# A Nanobody Interface on a Transglutaminase Superfamily Protein

The target is a transglutaminase superfamily protein from *Thermosporothrix hazakensis*, possibly a single domain of it, and the binder is a nanobody. Residues are numbered sequentially along each chain shown.

Target sequence: MTGYLSHEEALPAVTPLQRGKALLVTAQVLLRLHLLRLRRDAAKEWQYVHRCLDMPHNRMLLEHLSPEKLFRFLRHELLWCQLVTQCIMPHALCLERSLAFCVYLQTLGVPAQMVIGRNLFGKLDEYPFHAWVEVAGIVGNDIAEVQTGYAVVERIP

Starting nanobody sequence: DVQLVESGGGLVQPGGSLRLSCAASGRNFSTAAMGWFRQAPGKEREFVVAISWSGRTHDAVSLEGRFTISRDNAKNTVYLQINSLRPEDTAVYYCASIHFVGPPDGNGFDFKEYWGQGTLVTVSS

Folding the sequences together gives this model.
Amino acid sequence: MTGYLSHEEALPAVTPLQRGKALLVTAQVLLRLHLLRLRRDAAKEWQYVHRCLDMPHNRMLLEHLSPEKLFRFLRHELLWCQLVTQCIMPHALCLERSLAFCVYLQTLGVPAQMVIGRNLFGKLDEYPFHAWVEVAGIVGNDIAEVQTGYAVVERIP
Amino acid sequence: DVQLVESGGGLVQPGGSLRLSCAASGRNFSTAAMGWFRQAPGKEREFVVAISWSGRTHDAVSLEGRFTISRDNAKNTVYLQINSLRPEDTAVYYCASIHFVGPPDGNGFDFKEYWGQGTLVTVSS
């Protein structure tokens, strides 16, 4: 059974130690974000978001992957990140989930960016902004149409 | 409480260049993203270019790099350099600032945006 999953779905190998570290770092970031929110200082919170995504990273070589394999890798890792996010911050919305996923991927060495967009076509909804994660032009945690439906107003890093 | 005033619009010939300025007053802009939008007569407002608080820029792909944004935090001013002007660039250009305001009551994150009154750019045929 195990051999069936290994080579033809050949995603970059993530060891249990690497995944454990990424989950731990992600949890630490979400907990720190929660504590910062208790102080109700949006500028400091926003600076923290930017600081989280300026951390040095070891690069995973993803250049040989087809877009389909990269997408499958991102979706597989998203499931792990969602588990820790649900445990630490069960009411997380798009910004918190995207920060968590971007931190998770960066800890694995994946060059991920968090993107914040403003709805180009939105009505007078109260929340015209959205956040998602991109790796090499692939949207990791949302539908691809976010790239054409939103004006990019922030990309971190 | 935030006021944005655009200037530098006017009549230009095709192929020319123009530099727009957006002076900001009020709140601290060091943690705001800034952007330019434009609206041609009879069309919807469209995104042109944005600059993050850290200085990274993002532009609309359809504009082919002809639009460059920069910011001077000491002067609380944002600039838009428009090169190789074409008649289809004729529009009112709006400056916008976008501030992270933290989570609203129990519903997650929010951003607040402020807009200038616009400056008209006309490219004669």

All the structures and binding effects described here come from computation, not from measurement.

## CDR3 beside target Arg118, and the strand edge

The first step makes two replacements in the binder's CDR3: glycine 108 to isoleucine and glutamate 113 to tryptophan. Gly108 makes only slight contact with target Leu93 and Glu96, while Glu113 forms a salt bridge with target Arg118 and lies against Phe129. The pair ranks far worse, so the starting design remains the current lead. Neither new side chain is placed with confidence. A likely factor is that tryptophan has no negative charge to offer Arg118.

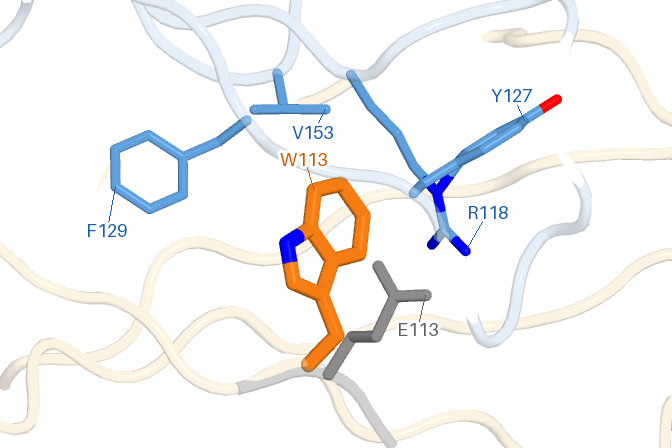
Close-up of glutamate 113 to tryptophan, with the old side chain in gray, the new one in orange, and target residues Arg118, Tyr127, Phe129 and Val153 in blue. These views use one predicted model apiece and draw its polar contacts as dashes; a bond that most other predictions lack is treated as absent in the text.

The next step joins serine 52 to lysine, in CDR2, with glutamate 113 to aspartate. Ser52 lightly touches target Glu154; Glu113 has the salt bridge just described. Predicted binding is weaker, and neither replacement is kept. Yet Asp113 retains the salt bridge and the contact with Phe129, and Lys52 gains contact with target Glu154 and Arg155, plus a side-chain hydrogen bond to the backbone of Arg155. The contacts do not explain the loss.

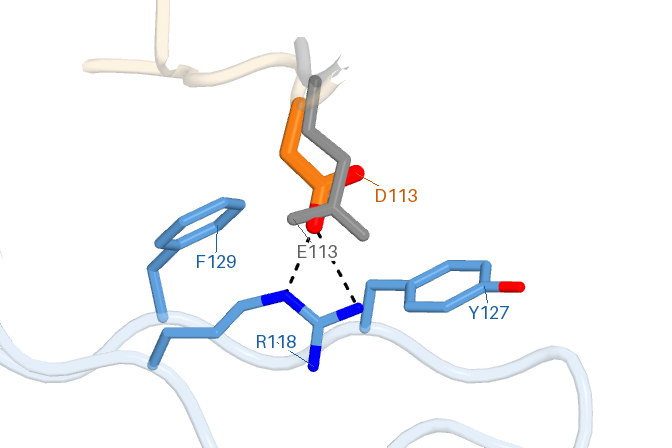
Close-up of glutamate 113 to aspartate, with target residues Arg118, Tyr127 and Phe129.

Now alanine 33 in CDR1 goes to asparagine, together with glycine 108 to tyrosine. Ala33 sits lightly against target Val153 and Glu154, and Gly108 near Leu93 and Glu96. The calculation disfavors the pair, and the current lead stands. The model is unsure where either new side chain goes. Tyrosine brings much more bulk than glycine, which may be hard to accommodate, but the two effects cannot be separated.

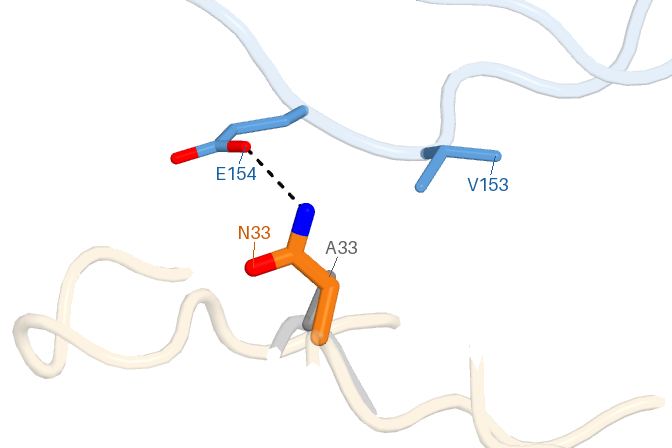
Close-up of alanine 33 to asparagine, with target residues Val153 and Glu154.

## The helical face and the Arg155 edge

This step pairs arginine 56 to tryptophan, in CDR2, with glycine 102 to tryptophan, in CDR3. Arg56 is loosely placed near target Arg155 and Pro157, and Gly102 just meets Ala42. The pair ranks about the same and is not adopted. Trp56 rests on Arg155, while Trp102 covers target Arg37, Arg40, Ala42 and Glu45. Elsewhere, the binder's Trp53 loses its hydrogen bond to target His50 and gains one from its backbone to Glu154. The new contacts may simply be offset by such shifts.

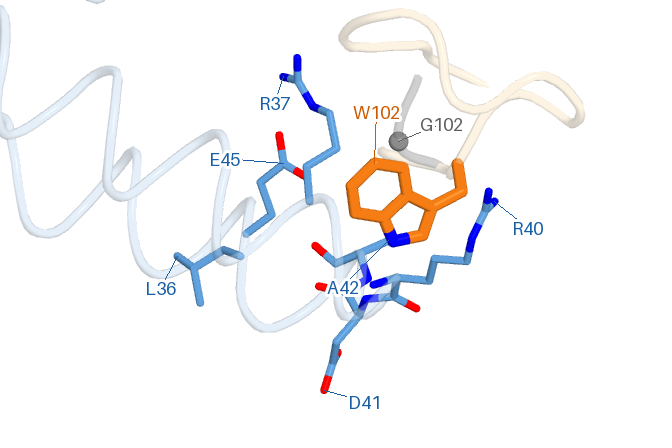
Close-up of glycine 102 to tryptophan, with target residues Leu36, Arg37, Arg40, Asp41, Ala42 and Glu45.

Two CDR3 replacements follow: phenylalanine 100 to leucine and glycine 108 to asparagine. Phe100 nestles among target Ala42, Glu45, Trp46 and Leu95; Gly108 has only its slight contacts. The result ranks worse, and the current lead is unchanged. Neither new side chain is confidently positioned. Leucine is smaller than phenylalanine and lacks its aromatic ring, which probably suits the surface around Trp46 less well.

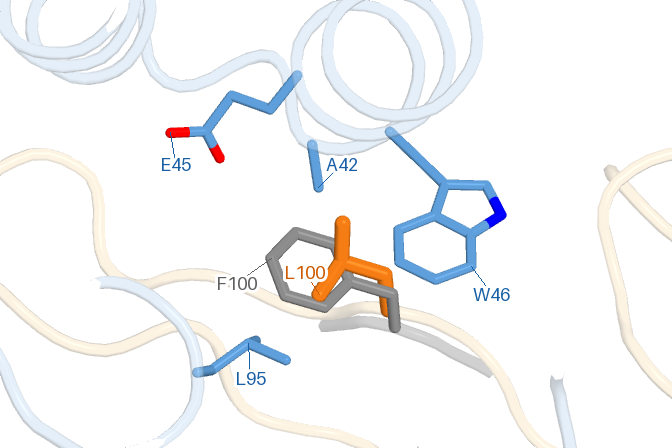
Close-up of phenylalanine 100 to leucine, with target residues Ala42, Glu45, Trp46 and Leu95.

The following step combines histidine 58 to asparagine, in CDR2, with glycine 102 to tyrosine. His58 lies against target Val152 and Arg155, and Gly102 makes its slight contact with Ala42. The calculation favors the pair, and both replacements enter the current lead. Asn58 keeps Val152 but gives up Arg155. Tyr102 reaches target Arg37, Arg40, Asp41, Ala42 and Glu45, and its side chain hydrogen-bonds to Glu45 and to the backbone of Asp41. Tyrosine's mix of aromatic surface and polar hydroxyl may help here, though Asn58 shares any credit.

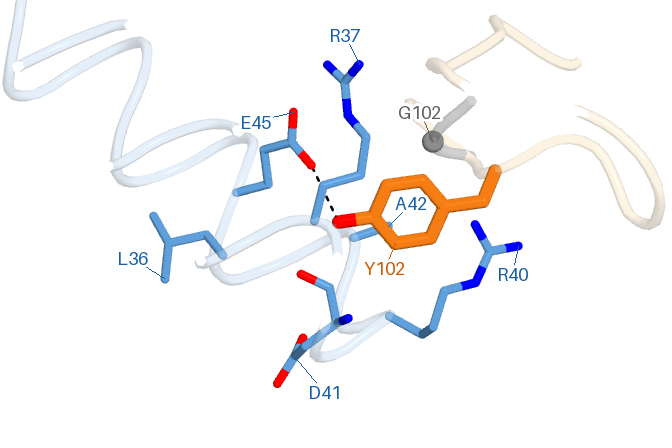
Close-up of glycine 102 to tyrosine, with target residues Leu36, Arg37, Arg40, Asp41, Ala42 and Glu45.

## Target Val153 and Glu154

Alanine 33 to isoleucine is tried with serine 52 to tyrosine. Both original residues are small and only skim this strand: Ala33 at target Val153 and Glu154, Ser52 at Glu154. Predicted binding is weaker, and the current lead is retained. Ile33 now rests on Glu154, as does Tyr52, whose side chain also hydrogen-bonds to the backbone of Val153. Meanwhile, the binder's Phe47 loses target Ala151 and Asn58 loses Val152. Isoleucine's nonpolar side chain is perhaps a poor partner for the charged Glu154.

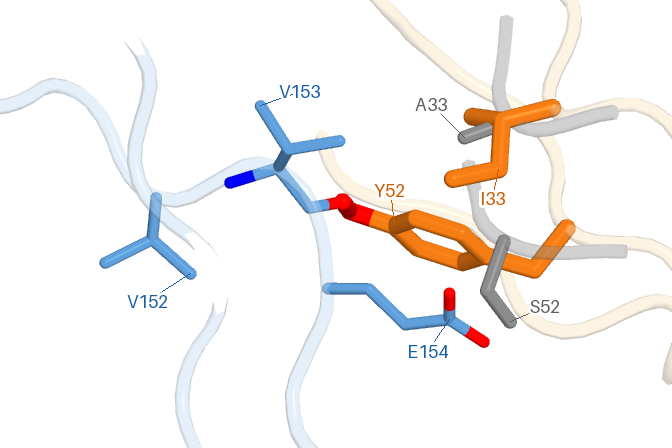
Close-up of serine 52 to tyrosine and alanine 33 to isoleucine, with target residues Val152, Val153 and Glu154.

## CDR3 against the helices, with CDR2 alongside

Arginine 56 to leucine now accompanies tyrosine 102 to phenylalanine. Arg56 contacts target Arg155; Tyr102 has the broad contacts and two side-chain hydrogen bonds described above. The pair ranks worse and is set aside. Leu56 still meets Arg155, and Phe102 still covers Arg37, Arg40, Asp41 and Ala42, but the contact with Glu45 and both hydrogen bonds are gone. The missing hydroxyl is a plausible cause, although Leu56 may contribute.

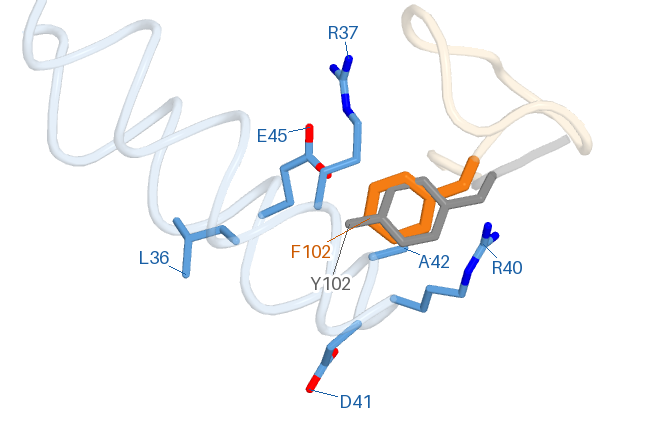
Close-up of tyrosine 102 to phenylalanine, with target residues Leu36, Arg37, Arg40, Asp41, Ala42 and Glu45.

Phenylalanine 100 to lysine comes next, with glycine 108 to threonine. Phe100 still fills its place among target Ala42, Glu45, Trp46 and Leu95, while Gly108 slightly touches Arg37 and Glu96. The step is predicted to be harmful, and the current lead holds. Lys100 keeps only Trp46; Thr108 gains Leu93. Nearby, Tyr102 loses Arg37 and its hydrogen bond to the backbone of Asp41. A charged, flexible lysine likely replaces an aromatic ring poorly here.

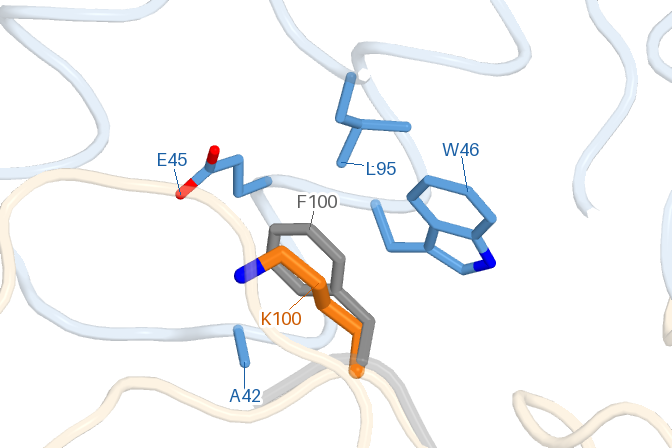
Close-up of phenylalanine 100 to lysine, with target residues Ala42, Glu45, Trp46 and Leu95.

In the next step, tryptophan 53 to tyrosine, in CDR2, joins proline 103 to glycine, in CDR3. Trp53 contacts target Trp46 and His50; Pro103 lightly meets Arg40. The pair is predicted to be harmless, with no clear gain, and is not carried forward. Tyr53 keeps His50, loses Trp46, and forms a backbone hydrogen bond to Glu154. Gly103 has no lasting contact. Tyrosine is still aromatic, which may be enough beside His50.

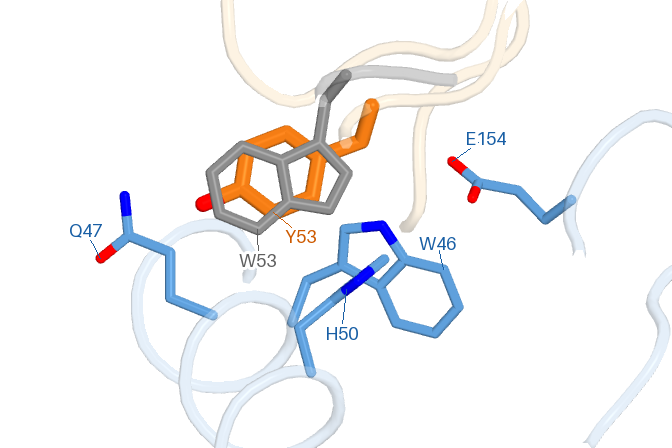
Close-up of tryptophan 53 to tyrosine, with target residues Trp46, Gln47, His50 and Glu154.

## Target Tyr127, Arg118 and Phe129

Two acids in CDR3 change length: aspartate 110 to glutamate and glutamate 113 to aspartate. Asp110 contacts and hydrogen-bonds to target Tyr127, while Glu113 pairs with Arg118 and touches Phe129. Together they rank better, and both join the current lead. Glu110 keeps its contact with Tyr127 but not the hydrogen bond; Asp113 keeps the salt bridge and Phe129. Nothing in these contacts accounts for the gain, and the two effects remain entangled.

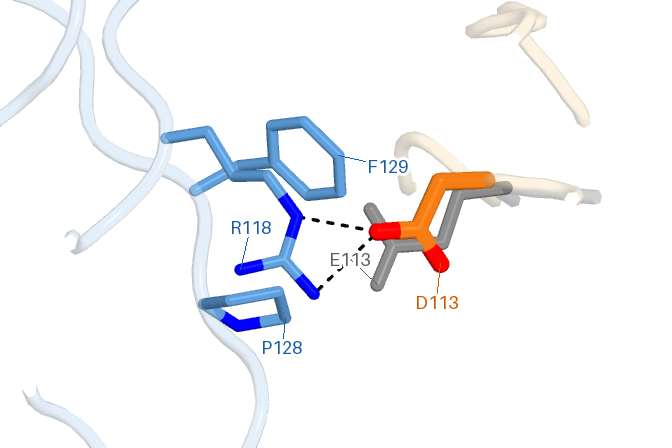
Close-up of glutamate 113 to aspartate, with target residues Arg118, Pro128 and Phe129.

Glutamate 110 to methionine is then combined with phenylalanine 111 to alanine. Glu110 lies against target Tyr127. Phe111 is buried among Trp46, Leu95, Ile116 and Phe129, with a backbone hydrogen bond to Tyr127. The calculation disfavors the change, so the current lead stays put. Met110 adds Leu93 to Tyr127, but Ala111 holds only Phe129 and loses the backbone hydrogen bond. Alanine is probably too small to fill phenylalanine's place.

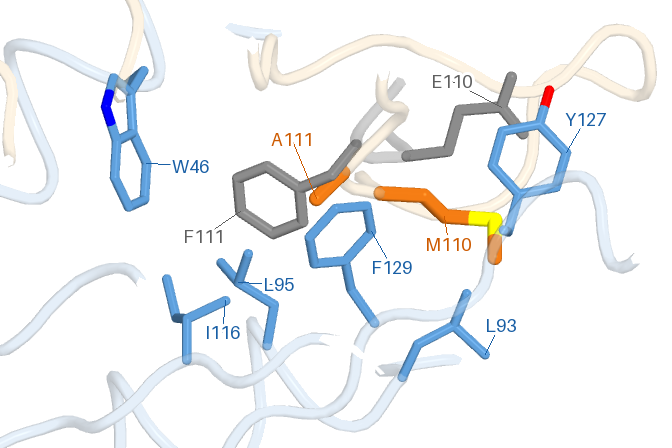
Close-up of phenylalanine 111 to alanine and glutamate 110 to methionine, with target residues Trp46, Leu93, Leu95, Ile116, Tyr127 and Phe129.

## CDR1 at Glu154 and CDR3 at Leu95

Here alanine 33 goes to threonine and phenylalanine 109 to tyrosine. Ala33 rests on target Glu154, and Phe109 on Leu95 and Glu96. Predicted binding is far stronger, and both replacements are carried forward. Thr33 hydrogen-bonds to Glu154. Tyr109 keeps its earlier contacts, adds Leu93, and makes a side-chain hydrogen bond to the backbone of Leu95. Each replacement adds a hydroxyl without much change in size, a likely advantage, though their shares are unknown.

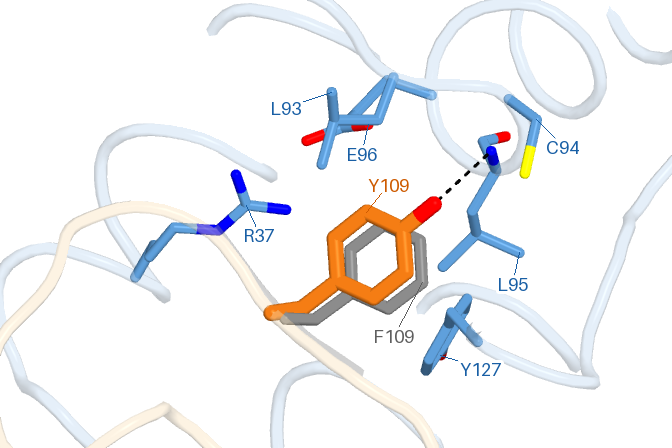
Close-up of phenylalanine 109 to tyrosine, with target residues Arg37, Leu93, Cys94, Leu95, Glu96 and Tyr127.

## The CDR3 loop from Arg40 to Arg118

Glycine 106 to valine is paired with aspartate 113 to glutamate. Gly106 slightly touches target Arg40, and Asp113 holds Arg118 and Phe129. The pair ranks worse, leaving the current lead in place. Glu113 preserves both of those contacts, while Val106 finds no steady partner. Farther off, Asn58 loses its hydrogen bond to the backbone of Val152. The contacts at the replaced positions do not explain the drop.

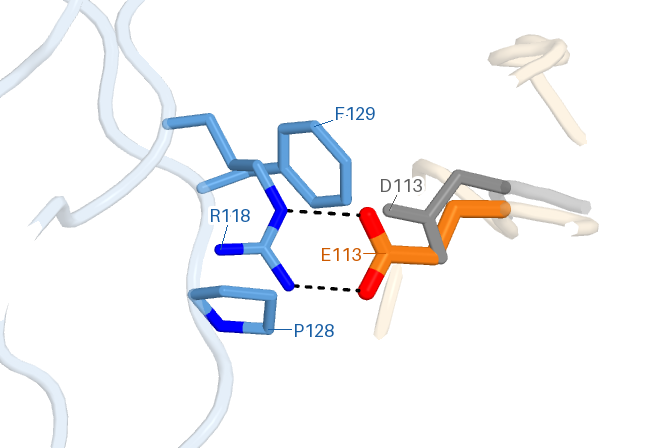
Close-up of aspartate 113 to glutamate, with target residues Arg118, Pro128 and Phe129.

Finally, tyrosine 102 to proline is tested with glycine 108 to threonine. Tyr102 spans target Arg37 through Glu45 with its two hydrogen bonds; Gly108 only grazes Arg37. Predicted binding is weaker, and neither is adopted. Pro102 retains a faint contact with Ala42, and Thr108 meets Leu93. Tyr109 also leaves Leu93 and Leu95, losing its hydrogen bond there. Proline has neither the aromatic ring nor the hydroxyl of tyrosine, a probable cost.

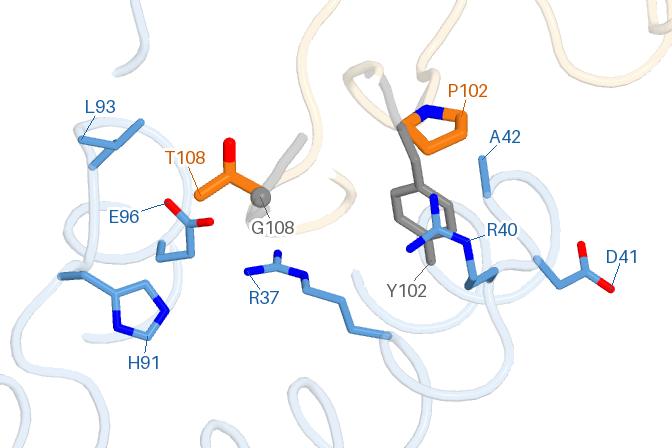
Close-up of tyrosine 102 to proline and glycine 108 to threonine, with target residues Arg37, Arg40, Asp41, Ala42, His91, Leu93 and Glu96.

## The final design

The overall best is the lead carrying Thr33, Asn58, Tyr102, Tyr109, Glu110 and Asp113; it ranks far better than the starting design.

Final nanobody sequence: DVQLVESGGGLVQPGGSLRLSCAASGRNFSTATMGWFRQAPGKEREFVVAISWSGRTNDAVSLEGRFTISRDNAKNTVYLQINSLRPEDTAVYYCASIHFVYPPDGNGYEFKDYWGQGTLVTVSS

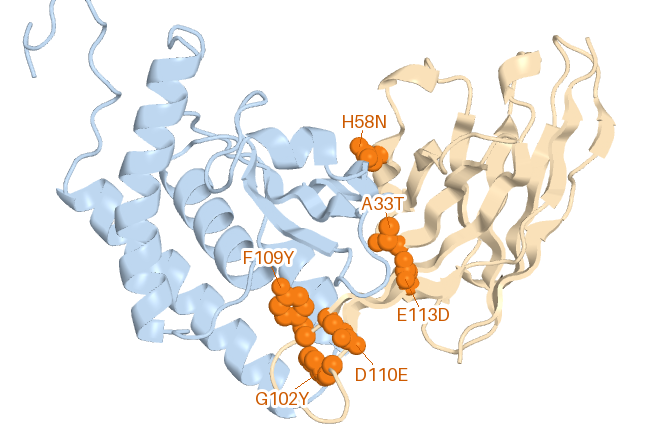
The whole final complex, with the target in pale blue, the binder in pale orange, and side chains that differ from the start as orange spheres.

## What this target wants from a binder

The predictions favor a CDR3 with aromatic side chains against the target's helices. Phe100 and Phe111 fill the surface around Trp46 and Leu95; leucine or lysine at 100, and alanine at 111, all appear in weaker pairs. Positions 102 and 109 seem to want tyrosine, which adds hydrogen bonds to aromatic contact. At 102, tryptophan within a pair brings no clear gain, and phenylalanine and proline appear in losing pairs.

Position 113 should keep an acid facing Arg118. Whether aspartate or glutamate is better is unsettled, because each appears in both stronger and weaker combinations. At 110, glutamate beside Tyr127 belongs to the best design, but its own effect is unknown.

On the strand edge, a small polar threonine at 33 suits Glu154, while asparagine and isoleucine fare worse in their pairs. Asn58 can hydrogen-bond to the backbone of Val152. An aromatic residue at 53 suits His50, with tryptophan and tyrosine ranking about equally.

It seems prudent to avoid larger side chains at Gly108: every one tried belongs to a weaker pair, though none is tested alone. The same caution applies to lysine or tyrosine at 52 and valine at 106. More contacts do not guarantee stronger predicted binding.